# Shaping a nanobody against a RelE-family toxin

The target, a RelE-family toxin from Lactobacillaceae: MEVNFYQAGCKNFFKKHVQQTDLIKSRITAAIDQERLTGMSKVKLASRHRVNGCPVYEFRLNLGKIGSARLAFTVANEQATVYFISSKLQKSSFSHDVERIIEKIC

The starting nanobody: QLQLVESGGGLVQAGGSMRLSCAASGSISGSVMGWHRQAPGKQRELVAAILSTLTYYDDSVKGRFTISRDNTKNTVYLQMNSLKVEDTAVYYCARTVFSSSGRQQYWGQGTQVTVSS

This is the structural model for those sequences.
Amino acid sequence: MEVNFYQAGCKNFFKKHVQQTDLIKSRITAAIDQERLTGMSKVKLASRHRVNGCPVYEFRLNLGKIGSARLAFTVANEQATVYFISSKLQKSSFSHDVERIIEKIC
Amino acid sequence: QLQLVESGGGLVQAGGSMRLSCAASGSISGSVMGWHRQAPGKQRELVAAILSTLTYYDDSVKGRFTISRDNTKNTVYLQMNSLKVEDTAVYYCARTVFSSSGRQQYWGQGTQVTVSS
């Protein structure tokens, strides 16, 4: 599926991994498609708030030597939008950052 | 309204093969399509799913069942080989989409598969 990256929420992460950007985007796309295949039953909500009515999902992704990342995204109409991605793995810190990004959109 | 119609169910002897079809009234391109089954007294369970070239199989059917689709005919297939008595169930086709309402599933009416020993 097509995956879009919200600039304000994703730019700092991709600046740290300029040479691996295409690989990371490909792995995120594959991970989102894999979760869609089983109905998103194993992913958590990133926030109680929605973006354009859509639930905001989150999961942790292992990127090998790059490390692990957590991302927040929506899925609708065969498109996904990643609103925030971070190497911060603590849930409370991640959730605060996501809600600050989402608040500016809504 | 999208409609899903299953066909191909029936009675088969253990060790036999059967192919189920699910005809959709509209495009299934880009959708997650799946087969679920419900045996008497049990919960409905996901058996197999397909999205583009990605497939999922429940461990109980891996190596015996194959899901496929033909987007030009808006049809999904389940090829069932080496059937066992425990495969006896009503088989349902499902389309799963994600929208502003979250996850939505559309179901067919089901087709009975009975595997006799």

The site has two parts. A helical patch, including target Asp33, Arg36, Leu37 and Thr38, meets the binder's CDR1 and CDR2 loops. Neighbouring loops and strands, including target Gly39, Met40, Val75 and Asn77, meet CDR3.

All structures and outcomes here are computed, not measured. Numbering runs sequentially along each chain rather than following an antibody scheme. Each mutant swaps binder residues in the working design, the best so far, and is compared with it.

## CDR1 and the edges of the site

What does Ser31Asp do, where the serine only grazes target Glu78?

Result: The modelled interaction is essentially unchanged. Asp31 sits near the like charge of target Glu78, while binder Leu46 gains contact with target Thr38. Any repulsion seems small or offset.

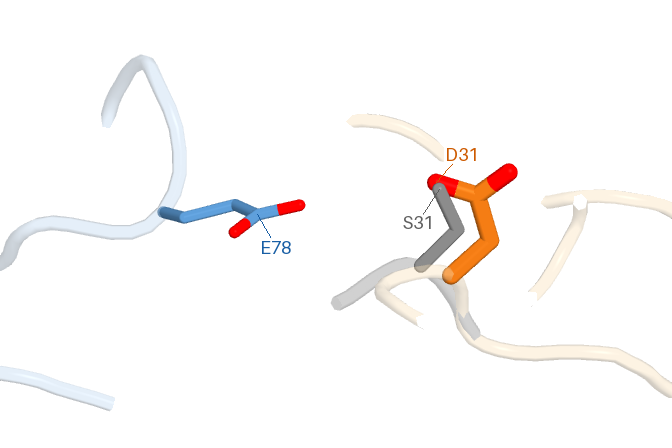
Ser31Asp beside target Glu78, with the old side chain gray, the new one orange and the target blue. Only one of the repeated predictions is pictured each time, with dashes for its possible hydrogen bonds; the description keeps to bonds found in a majority of the models.

What about Ser31Arg+Ala49Met+Ser99Trp? Ala49 rests against target Leu37, Ser31 grazes target Glu78, and Ser99 brushes target Cys54, Pro55, Val75 and Ala76.

Result: The modelled interaction gets weaker. The binder docks differently, with Met49 against target Leu23, Ser26 and Arg27, and neither Arg31 nor Trp99 in steady contact. Added bulk may disrupt the original fit, though no single swap can be blamed.

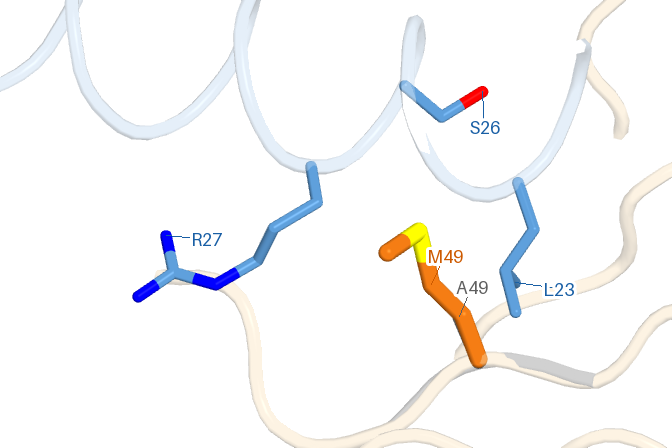
Ala49Met with target Leu23, Ser26 and Arg27, the old binder overlaid on the new pose.

How does Ser100Gln fare? The serine touches target Gly53, and its backbone hydrogen-bonds to target Arg50.

Result: Predicted binding holds level. Gln100 lies against target Cys54 instead, apparently an even trade.

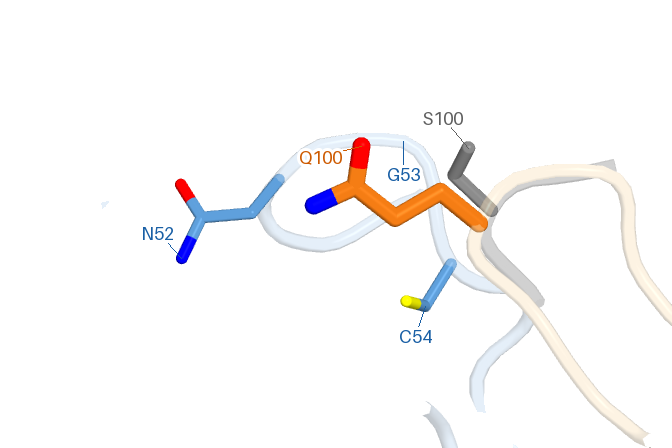
Ser100Gln with target Asn52, Gly53 and Cys54.

What follows from Gly30Gln, where the glycine backbone hydrogen-bonds to target Arg36?

Result: The modelled interaction stays about the same. Gln30 gives up that bond and meets target Glu78, suggesting the bond is replaceable.

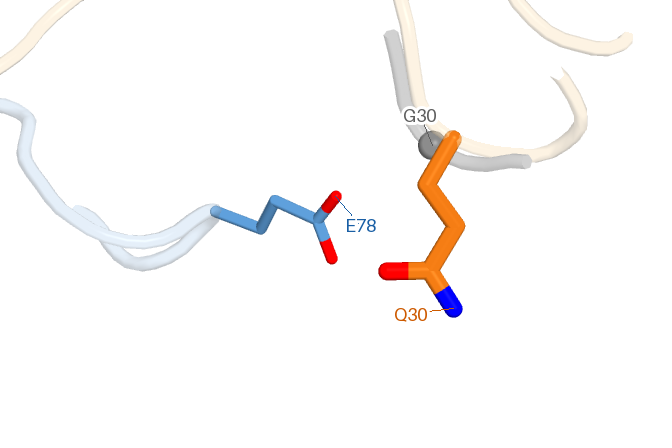
Gly30Gln with target Glu78.

What happens with Gly30His+Ile50Phe+Arg103Asn? Gly30 bonds to target Arg36, Ile50 skims target Leu37, and Arg103 lies against target Gly39.

Result: The modelled interaction becomes far weaker. No reliable pose emerges, so contacts cannot show which swap is responsible.

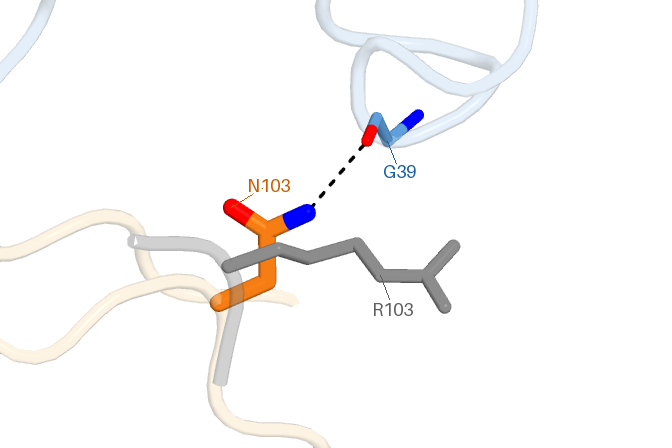
Arg103Asn with target Gly39.

## The strand and the helical patch

How does Gly30Asp+Phe98His+Ser99Gly compare? Gly30 bonds to target Arg36, and Ser99 makes only glancing contacts. Phe98 nestles among target Arg36, Gly39, Met40 and Val75, pairing backbones with target Asn77.

Result: Little changes in modelled strength. Asp30 keeps the bond. His98 retains target Val75 and Asn77 but loses the other packing. New backbone bonds link His98 to target Glu78, and binder Gly99 and Ser100 to target Asn77, perhaps compensating.

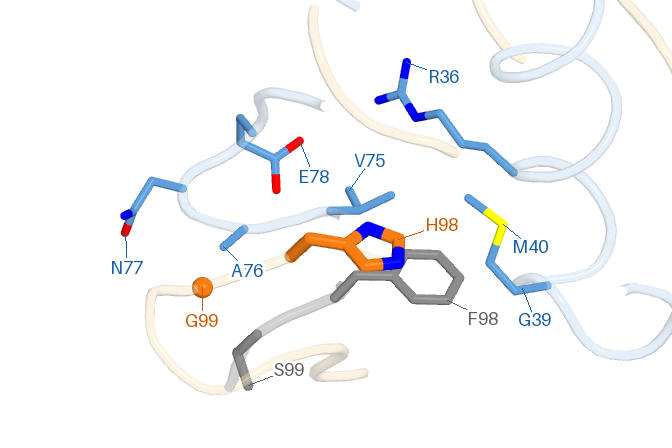
Phe98His+Ser99Gly with target Arg36, Gly39, Met40, Val75 and Asn77.

Does Tyr56Trp matter, given that the tyrosine covers target Leu37 and Thr38?

Result: The modelled interaction is about as strong as before. Trp56 covers the same pair, so either aromatic side chain seems to serve.

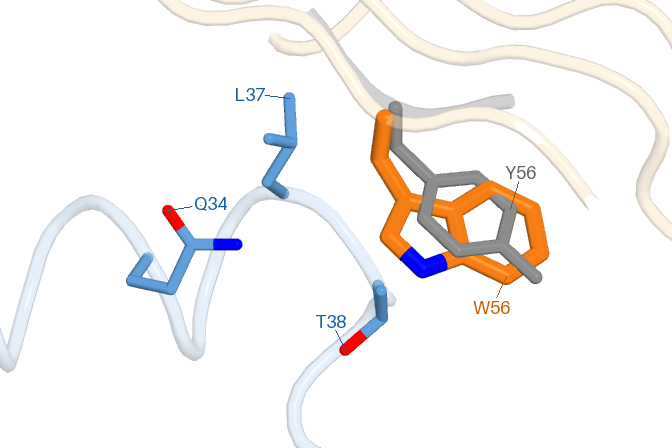
Tyr56Trp with target Gln34, Leu37 and Thr38.

What comes of Ser29Tyr, at a serine that scarcely reaches target Glu78?

Result: Predicted binding is much the same. Tyr29 leans on that glutamate, probably a poor partner for burying a ring.

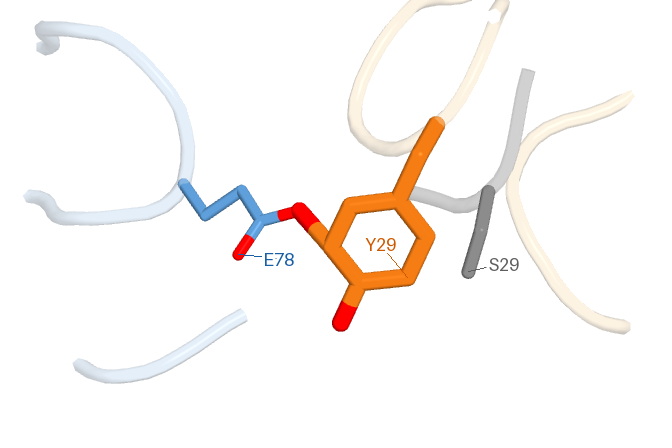
Ser29Tyr with target Glu78.

What is the effect of Val32Trp, where the valine sits against target Arg36 and Leu37?

Result: The modelled interaction gets much weaker, with no dependable pose. Tryptophan is probably too large for the space against the helix. The starting nanobody remains the working design.

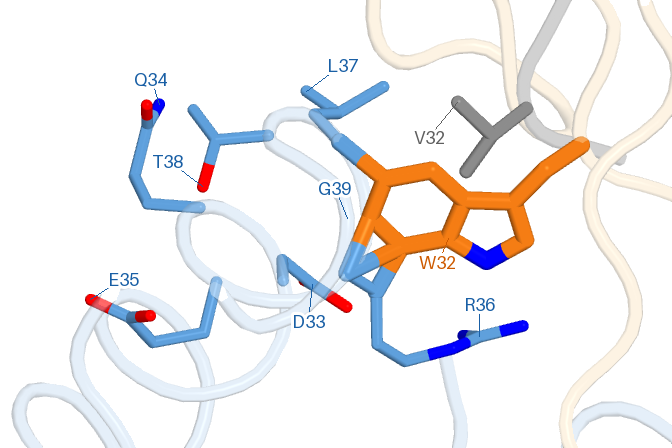
Val32Trp with target residues Asp33 through Gly39.

## CDR3 and the end of the helix

What does Gln105Arg do, at a position with no steady target contact?

Result: The modelled interaction gets stronger, and this mutant becomes the working design. Arg105 hydrogen-bonds to the backbone of target Thr38, while binder Leu46 and Leu51 gain contact with target Thr38 and Leu37, respectively. A long, positive side chain plausibly suits the exposed carbonyls at a helix end.

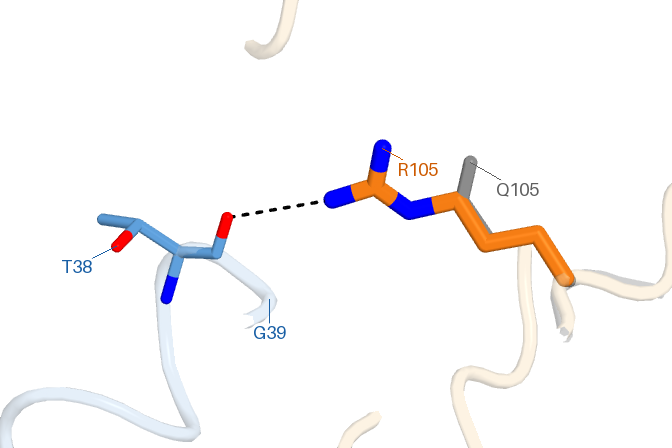
Gln105Arg with target Thr38 and Gly39.

How does Thr96Leu+Phe98Tyr+Ser99Ile fare? Thr96 grazes target Gly39, Phe98 sits among target Arg36, Gly39, Met40 and Val75, and Ser99 brushes target Cys54, Val75 and Ala76.

Result: The swaps strengthen the modelled interaction, and all three are carried forward. Leu96 touches the target only lightly. Tyr98 adds a hydroxyl bond to the backbone of target Arg36, plus backbone bonds to target Glu78. The backbones of binder Ile99 and Ser100 bond to target Asn77, binder Arg103 bonds to target Gly39, and binder Tyr56 reaches target Lys42. This wider network may explain the gain, which belongs to the swaps jointly.

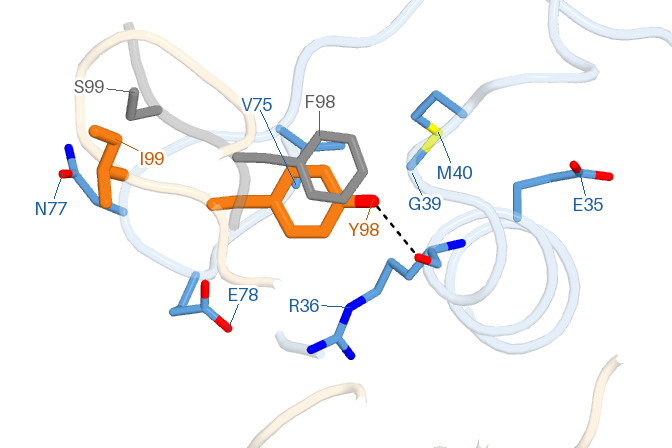
Phe98Tyr+Ser99Ile with target Arg36, Met40, Val75, Asn77 and Glu78.

What about Tyr98Leu, where the tyrosine spans from target Arg36 to Val75, Asn77 and Glu78?

Result: The modelled interaction weakens. Leu98 contacts target Gly39, Met40, Val75 and Asn77 but loses target Arg36 and Glu78. Binder Ile99 and Ser100 release target Asn77, and a new salt bridge from binder Arg95 to target Glu78 does not make up the difference. Leucine probably lacks the reach and polar tip to link helix and strand.

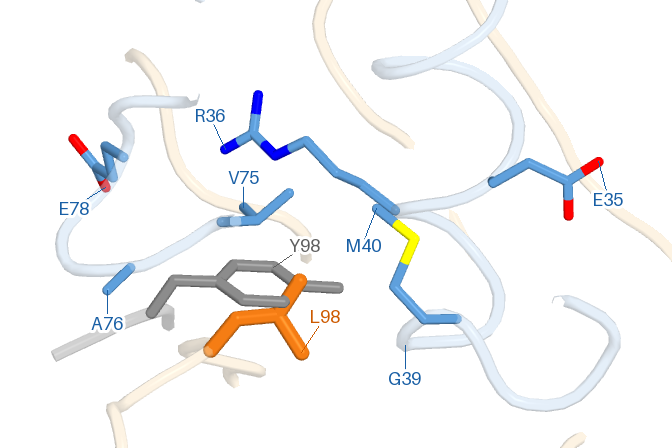
Tyr98Leu with target Arg36, Gly39, Met40, Val75 and Glu78.

## The CDR3 turn and its surroundings

What follows from Gly102Met, where the glycine lightly touches target Cys54 and Val75?

Result: A far weaker modelled interaction follows. Met102 finds no steady partner, binder Tyr98 loses target Arg36, and binder Ile99 loses its bond to target Asn77. The loop may need glycine's small size or backbone freedom to position these neighbours.

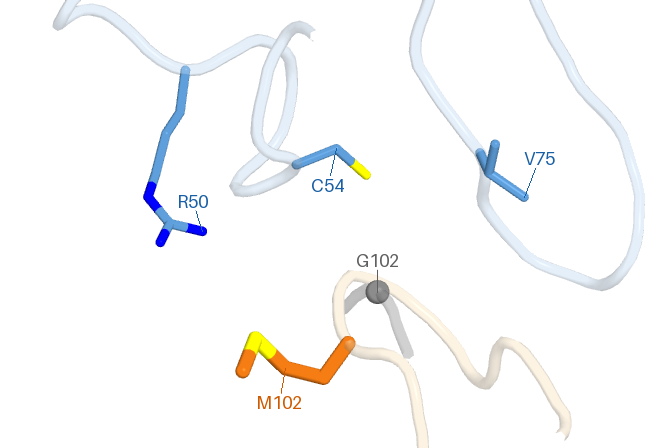
Gly102Met with target Arg50, Cys54 and Val75.

How does Ser100Leu compare, now that the serine backbone bonds to target Asn77?

Result: The modelled interaction gets weaker. Leu100 loses the bond and merely skims target Cys54, Ala76 and Asn77. Glutamine was tolerated in the starting loop, so the cost may reflect leucine's branched, nonpolar shape or the loop's altered setting.

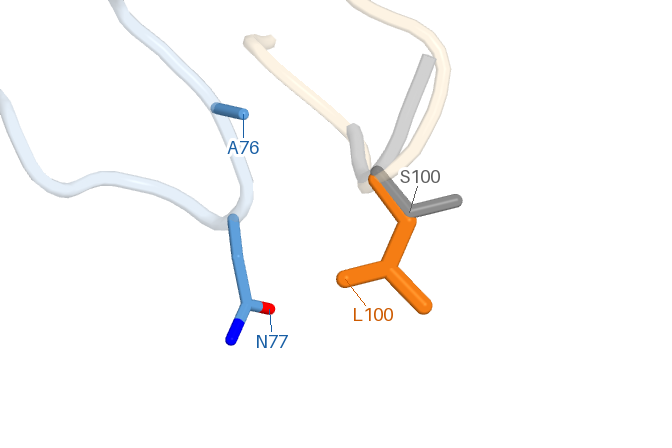
Ser100Leu with target Ala76 and Asn77.

What happens with Val32Ile+Leu96Pro+Tyr98Phe? Val32 rests on target Arg36 and Leu37, Leu96 grazes both, and Tyr98 links target Arg36 to the strand.

Result: The modelled interaction weakens sharply, leaving no trustworthy pose. Crowding at the helix, a proline-distorted backbone or the missing hydroxyl could each contribute, but this mutant cannot separate them.

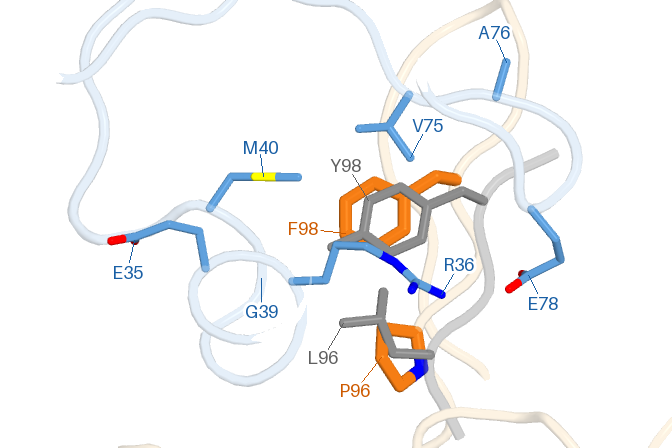
Leu96Pro+Tyr98Phe with target Arg36, Gly39, Met40 and Val75.

What does Arg103Pro do, where the arginine touches target Gly39 and bonds to its backbone?

Result: The modelled interaction grows stronger, and the swap is kept. Pro103 retains the contact without the bond. Binder Tyr98 now touches and bonds to target Gly39, and binder Ser100 pairs backbones with target Cys54. The bonds from Tyr98 to target Glu78 and from binder Ile99 to target Asn77 disappear. Proline may hold the loop in a better-fitting shape.

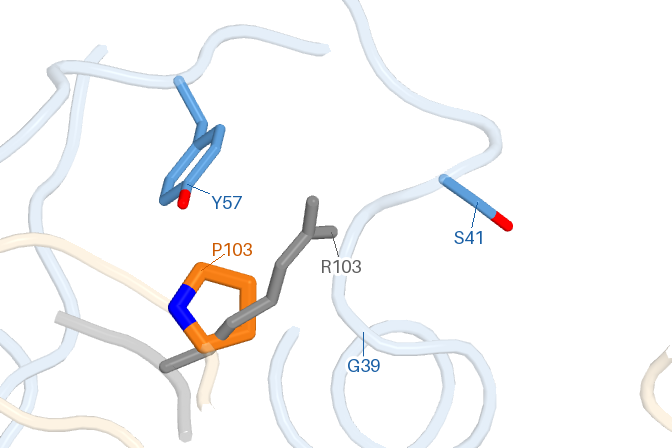
Arg103Pro with target Gly39, Ser41 and Tyr57.

## The whole interface

The best design carries Thr96Leu+Phe98Tyr+Ser99Ile+Arg103Pro+Gln105Arg. Its interface is confidently predicted, and its modelled interaction is far stronger than the starting nanobody's.

Its sequence: QLQLVESGGGLVQAGGSMRLSCAASGSISGSVMGWHRQAPGKQRELVAAILSTLTYYDDSVKGRFTISRDNTKNTVYLQMNSLKVEDTAVYYCARLVYISSGPQRYWGQGTQVTVSS

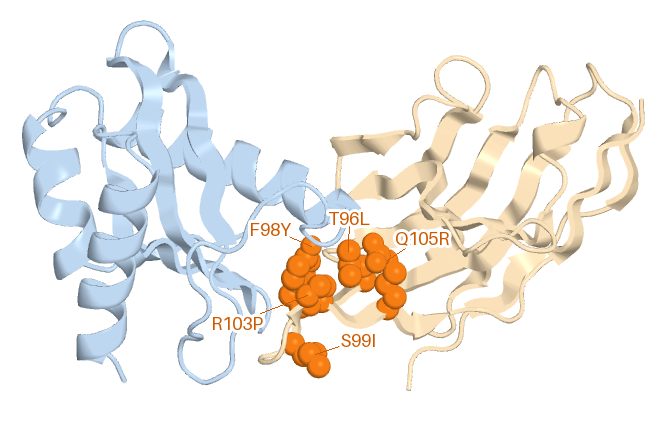
The final complex, with the target pale blue, the binder pale orange and the changed side chains as orange spheres.

Against the target helix, the predictions favor a nonpolar surface: compact binder Val32 and Ala49, leucines at 51 and 54, and tyrosine or tryptophan at 56. At the helix end, they favor binder Arg105 reaching the backbone of target Thr38.

In CDR3, they favor Tyr98, with its ring against target Met40 and Val75, its hydroxyl bonded to the target backbone, and its own backbone paired with target Asn77. Binder Ser100, Gly102 and Pro103 appear to support that fit.

Single swaps at binder positions 29 to 31 bring little predicted benefit. The predictions argue against great bulk at binder position 32, a long side chain at 102, and leucine at 98 or 100.